User: The target is a response regulatory domain-containing protein from a Gammaproteobacteria bacterium, possibly just one domain of it: MLREHAQKTLLVIEKDAHTAYLLNYMLSREGFEVITSVSCDATHAMIQNMTPAQAVFLDVNFLKQHDCSIIHTIRSLNAWQGTPILLLAEQTEMDFVKSGLEAGATDFIIQPFNTAELLMQIERHTPQSRTA

The starting binder is an antibody Fv: VH: EVQLVESGAEVKKPGSSVKVSCKASGGFSSSNIISWVRQAPGQGLEWMGGIRPFFDIINYAQKFQGRVTITADRSTSTVYMELSGLRSEDTAVYYCARLLGIYVNPNDWLWGRGTLVTVSS VL: QSVLTQPPSASGTPGQRVTISCSGSSSNIGSYLVYWYQQLPGTAPKLLIYRNNYRPSGVPDRFSGSKSGTSASLAISGLRSEDEADYYCATNDGSPHHVVFGGGTKLTVL

Where do they meet?

Expert: The target offers a helical face around M94, V97, K98, L101 and E102, a strand carrying D107 and F108, a patch at Q81 and G82, and a stretch from H125 into the C-terminal tail. Heavy-chain CDR-H2 covers the helical face, while the light chain reaches Q81 and the tail. Numbering is sequential along each chain. All structures and binding changes here are computational predictions, not measurements.

User: Does heavy-chain F54->I / light-chain R51->L / light-chain R55->N hurt or help binding?

Expert: It is predicted to hurt badly, so the starting design stays. The variant has no reliable pose. Of these residues, only light-chain R51 has steady contacts beforehand, hydrogen bonding to the target's G82 backbone and resting against P127. Leucine's side chain cannot make that bond, a plausible cost, though the other substitutions may contribute.

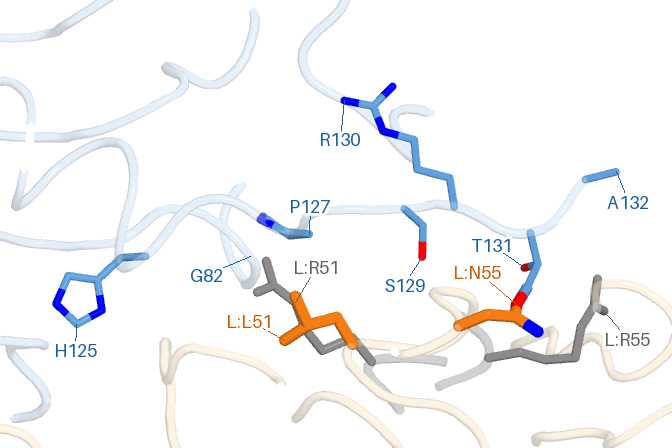
Light-chain R51->L / R55->N near target G82, P127 and S129, with old side chains gray, new ones orange and target residues blue. Only one of the repeated predictions is pictured each time, with dashes for its possible hydrogen bonds; the discussion ignores those that don't recur across predictions.

User: With light-chain P56->L, would the complex be more or less stable?

Expert: Less stable, as modelled, so it is dropped. Neither residue touches the target consistently, so contacts do not explain this. Proline's rigidity may help shape CDR-L2.

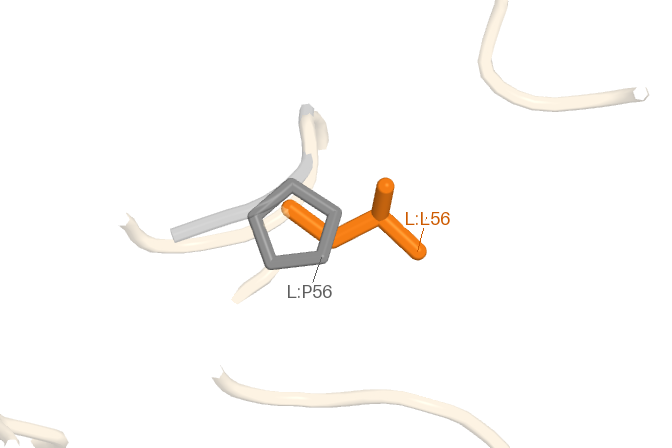
Light-chain P56->L, with the old binder laid onto the new pose and no target residue close enough to draw.

User: Weaker or stronger: heavy-chain F55->Y / light-chain Y50->K / light-chain N53->Q?

Expert: Much weaker in the prediction, and not kept. No convincing pose emerges. Heavy-chain F55 normally nestles among target M94, V97, K98, L101 and F108, where an added hydroxyl may be hard to bury. Light-chain Y50 has no steady contact and N53 only grazes target R130, but the three effects cannot be separated.

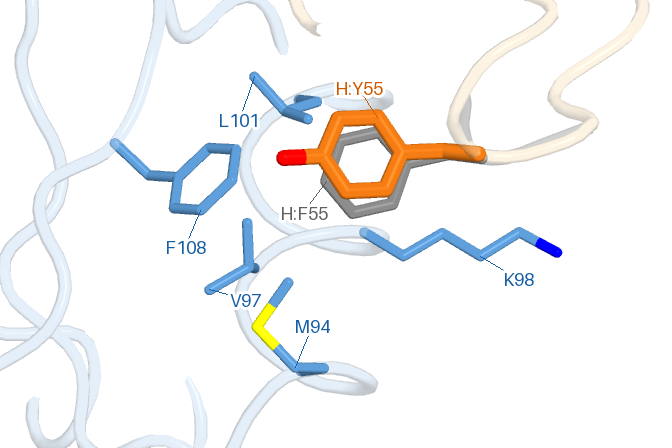
Heavy-chain F55->Y laid onto the earlier pose, among target M94, V97, K98, L101 and F108.

User: Is light-chain V99->G a gain or a loss?

Expert: Seemingly a gain in predicted binding, and this becomes the best design so far. Neither residue at this CDR-L3 position makes steady target contact, and nearby light-chain H97 actually loses its hydrogen bond to the target's L101 backbone. Glycine may let the loop settle differently, but the contacts leave the gain unexplained.

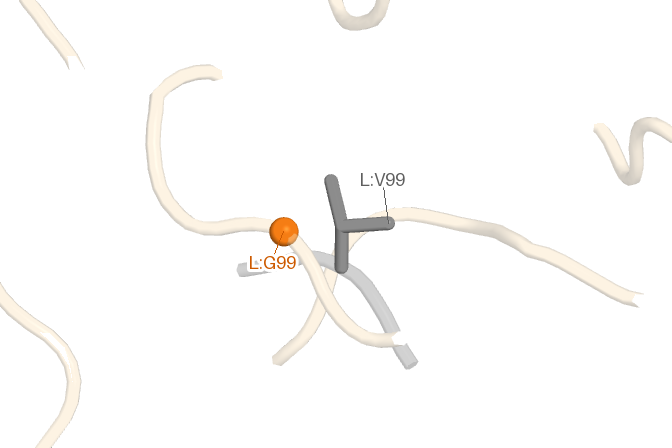
Light-chain V99->G, with no target residue close enough to draw.

User: Building on that, does heavy-chain S29->F / heavy-chain W109->Q / light-chain H97->Y hurt or help?

Expert: Neither, by the prediction, so it is not adopted. Light-chain Y97 lies against target L101 and bonds to its backbone, where histidine only brushes it. Heavy-chain 29 still skims target R124, and 109 stays out of contact. Heavy-chain R52 gains a salt bridge to target D107, while heavy-chain V104 leaves target T126 and P127. Gains and losses may cancel.

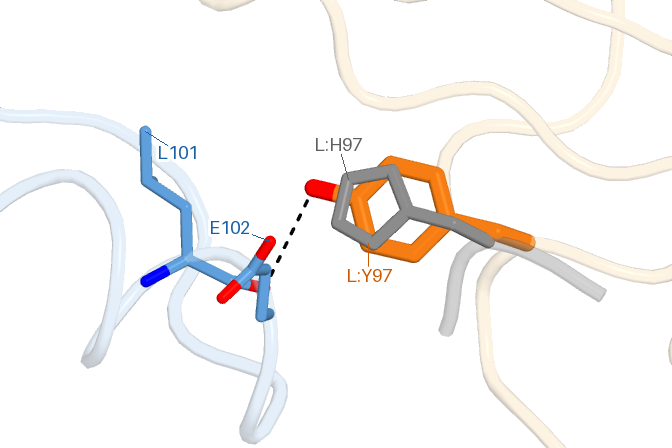
Light-chain H97->Y beside target L101 and E102.

User: Would light-chain H97->Y alone make the complex more or less stable?

Expert: About equally stable, as computed, so the best design so far keeps histidine. The larger tyrosine ring fits against target L101 and E102, and the residue hydrogen bonds to the L101 backbone. Here those extra contacts bring no clear advantage.

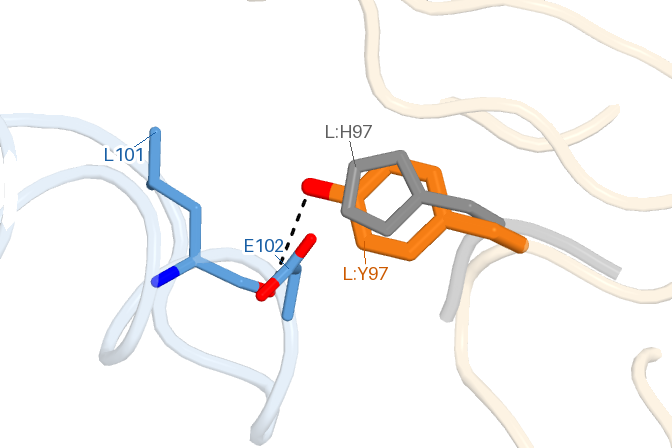
Light-chain H97->Y on its own, next to target L101 and E102.

User: Weaker or stronger with heavy-chain P106->G?

Expert: Predicted weaker, and set aside. Neither residue holds a target contact, but the surroundings change. Heavy-chain V104 loses target H125 and T126, and heavy-chain S30 loses its hydrogen bond to target D107, although light-chain H97 engages target L101 and E102 more closely. A looser CDR-H3 may be costly in this background.

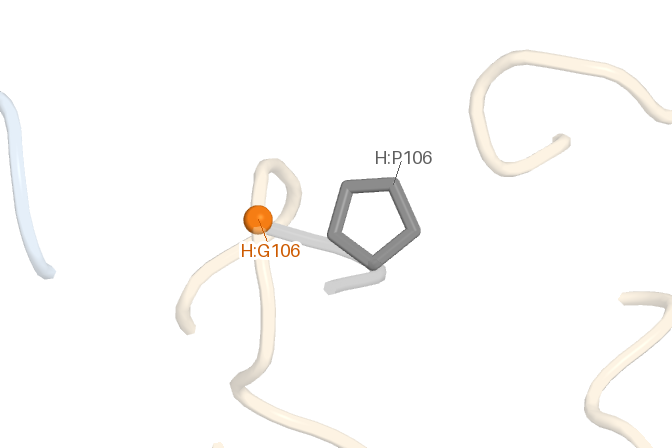
Heavy-chain P106->G, with the old binder laid onto the new pose and no target residue near enough to show.

User: Is heavy-chain S30->P / R52->P / F54->L a gain or a loss?

Expert: Seemingly a large loss, as modelled, and it is discarded. The variant finds no dependable pose. In the best design so far, heavy-chain S30 bonds to target D107, S30 and F54 touch target F108, and R52 contacts target L101 and bonds to the T106 backbone. Prolines remove those side-chain hydrogen bonds and may distort both loops.

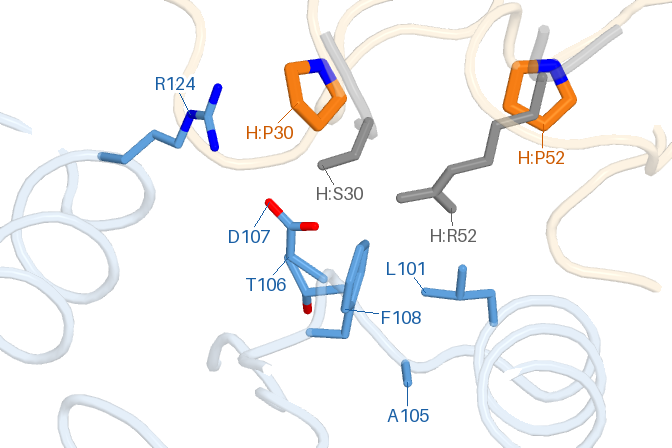
Heavy-chain S30->P / R52->P laid onto the earlier pose, near target L101, T106, D107 and F108.

User: Does heavy-chain W109->Q by itself hurt or help?

Expert: It is expected to hurt greatly, so tryptophan stays. Neither residue contacts the target steadily, yet the pose shifts and heavy-chain V104 comes away from target H125, T126 and P127. The bulky ring may support CDR-H3. The same substitution appears in the earlier neutral trio, so its cost seems to depend on its companions.

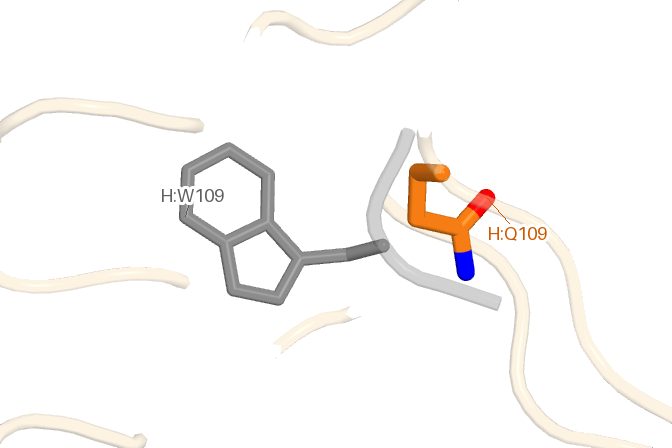
Heavy-chain W109->Q, with no target residue within drawing range.

User: With heavy-chain I34->F / heavy-chain P106->G / light-chain H97->Y, is the complex more or less stable?

Expert: More stable in the prediction, and all three carry forward into the best design so far. Only light-chain Y97 touches the target, lying against L101 and E102 and bonding to the L101 backbone. Heavy-chain R52 gains a salt bridge to target D107, and light-chain Y50 meets target P127 and bonds to the Q128 backbone. Heavy-chain V104 loses target H125 through P127, so those contacts appear dispensable here. Heavy-chain I34->F is never tried alone, and neither companion helps singly, so the credit goes to the combination.

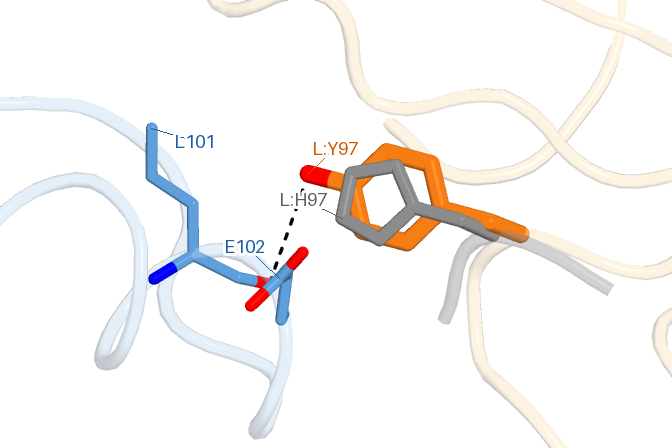
Light-chain H97->Y within the triple substitution, alongside target L101 and E102.

User: Weaker or stronger: heavy-chain F34->I / heavy-chain G106->I / light-chain L33->G?

Expert: Far weaker, as computed, and not retained. Glycine removes the light-chain L33 side chain that covers target Q81 and G82, and light-chain Y50 loses its bond to target Q128. The heavy-chain positions remain out of contact, but changing them could also disturb loop shape.

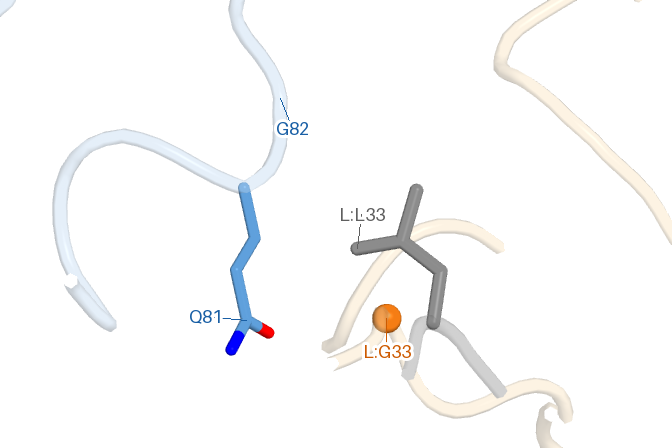
Light-chain L33->G near target Q81 and G82.

User: Is light-chain S31->A / R51->E / Y97->F a gain or a loss?

Expert: Seemingly a big loss in predicted binding, so nothing changes. No trustworthy pose results. Light-chain R51 bonds to the backbones of target G82 and H125, and glutamate cannot donate hydrogen bonds to carbonyls as arginine can. Phenylalanine also lacks the hydroxyl of light-chain Y97, while light-chain S31 only brushes target Q81. Either lost donor could matter.

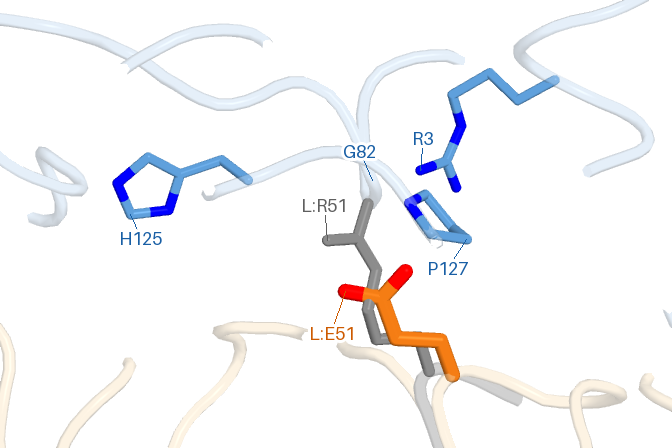
Light-chain R51->E near target G82, H125 and P127.

User: Does reverting with light-chain Y97->H hurt or help?

Expert: The prediction is that it hurts sharply, so tyrosine stays. Histidine touches target E102 and bonds to its backbone, but gives up both the packing and the hydrogen bond at L101. Heavy-chain V104 regains target H125 without making up for it. Since the forward substitution is neutral in the earlier background, tyrosine's value appears to depend on heavy-chain F34, G106 or both.

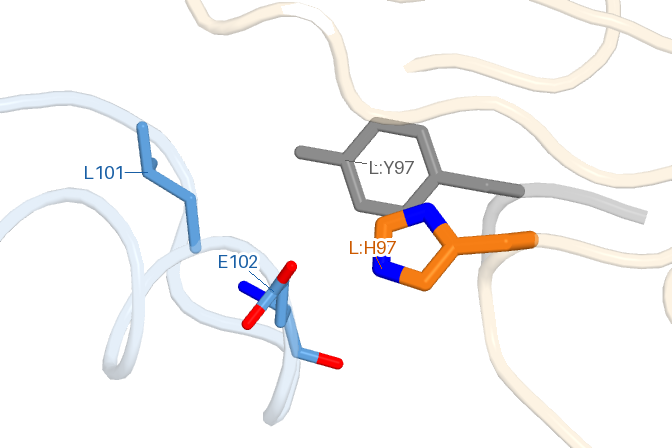
Light-chain Y97->H beside target L101 and E102.

User: Would heavy-chain L100->M / light-chain G94->N / light-chain Y97->H leave the complex more or less stable?

Expert: Much less stable, as modelled, and it is not taken up. The pose is too uncertain to read. Heavy-chain L100 and light-chain G94 have no steady contacts to lose. Removing light-chain Y97 from target L101 could suffice as an explanation, given its cost alone.

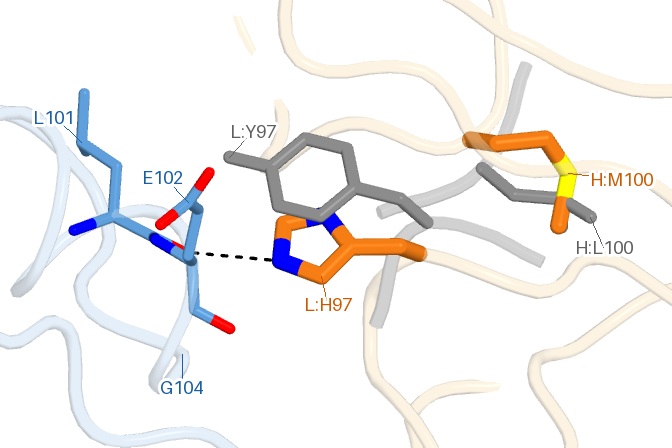
Light-chain Y97->H and heavy-chain L100->M, with target L101, E102 and G104.

User: Weaker or stronger with heavy-chain I57->D?

Expert: Predicted to be far weaker, so isoleucine remains. The variant has no settled pose. Heavy-chain I57 leans on target K98 and E102, probably on their nonpolar stems. Aspartate offers less hydrophobic surface and may repel E102, and the nearby lysine apparently does not compensate.

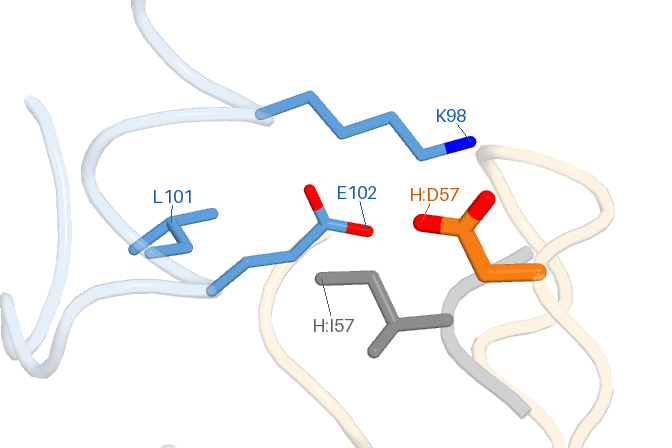
Heavy-chain I57->D laid onto the earlier pose, by target K98, L101 and E102.

User: Is heavy-chain S30->H / heavy-chain Y103->I / light-chain Y97->W a gain or a loss?

Expert: Seemingly a severe loss, by the computation, and it is left behind. No clear pose forms. Heavy-chain Y103 ordinarily rests against target R75 and T106 and bonds to the Q81 backbone, which isoleucine's side chain cannot do. Histidine may also crowd target F108, and tryptophan target L101, so no single cause is established.

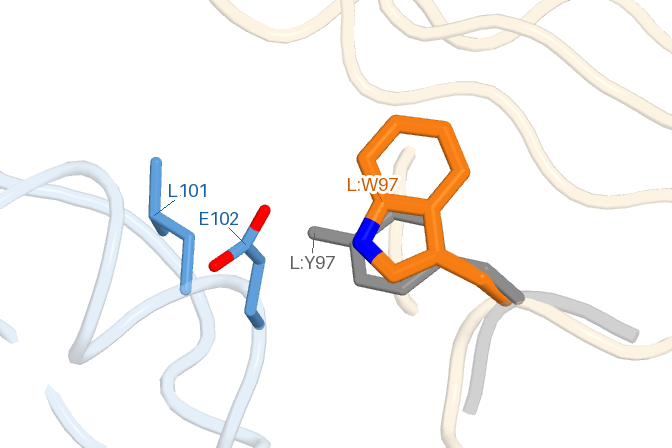
Light-chain Y97->W next to target L101 and E102.

User: Does light-chain S31->K / L33->V / Y54->H hurt or help?

Expert: It is predicted to hurt substantially, and is not kept. Again the pose is unresolved. Light-chain L33 covers target Q81 and G82, and Y54 lies along target P127, S129 and R130. Smaller side chains may cover less, while lysine adds bulk and charge beside Q81. Their separate effects are unknown.

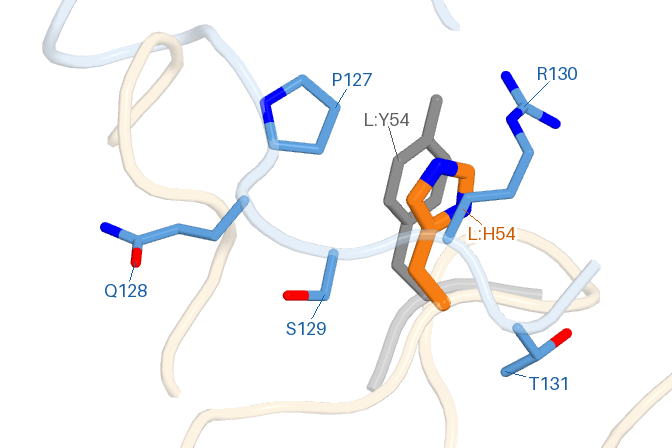
Light-chain Y54->H laid onto the earlier pose, along target P127 through T131.

User: Which design is best overall?

Expert: The one with heavy-chain I34->F / heavy-chain P106->G / light-chain H97->Y / light-chain V99->G. Its predicted binding is far better than the start's, with a moderately confident interface. Its sequence is: VH: EVQLVESGAEVKKPGSSVKVSCKASGGFSSSNIFSWVRQAPGQGLEWMGGIRPFFDIINYAQKFQGRVTITADRSTSTVYMELSGLRSEDTAVYYCARLLGIYVNGNDWLWGRGTLVTVSS VL: QSVLTQPPSASGTPGQRVTISCSGSSSNIGSYLVYWYQQLPGTAPKLLIYRNNYRPSGVPDRFSGSKSGTSASLAISGLRSEDEADYYCATNDGSPYHGVFGGGTKLTVL

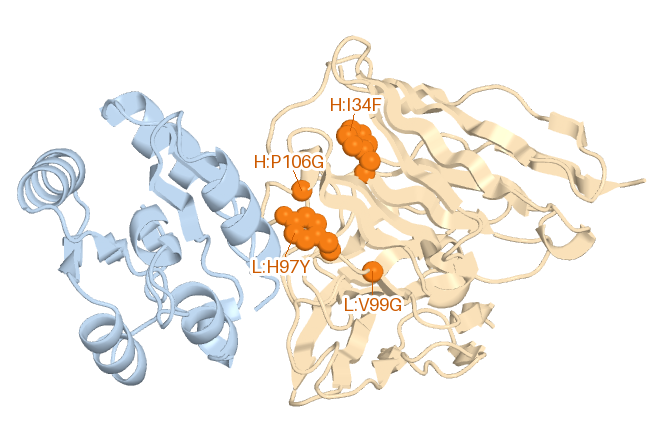
The whole final complex, with the target pale blue, the binder pale orange and side chains that differ from the start as orange spheres.

User: What does this target want from a binder?

Expert: On the target's helical face, the predictions favor a nonpolar ring at heavy-chain 55, a hydrophobic residue at heavy-chain 57, and tyrosine at light-chain 97 against L101, accompanied by heavy-chain F34 and G106. Beside that face, a small heavy-chain S30 touches target F108, and heavy-chain R52 pairs with target D107.

Around target Q81, G82 and H125, they favor hydrogen-bond donors that reach the backbone, as heavy-chain Y103 and light-chain R51 do, with light-chain L33 providing cover. Light-chain Y50 and Y54 lay aromatic rings along the target's tail. Among these contact positions, only heavy-chain 57 and light-chain 97 are tested singly, so the rest are less certain.

The predictions disfavor aspartate at heavy-chain 57 and, in the final background, histidine at light-chain 97. They also argue against treating noncontact positions as free to change: glycine is favored at light-chain 99, and light-chain P56 and heavy-chain W109 are best kept.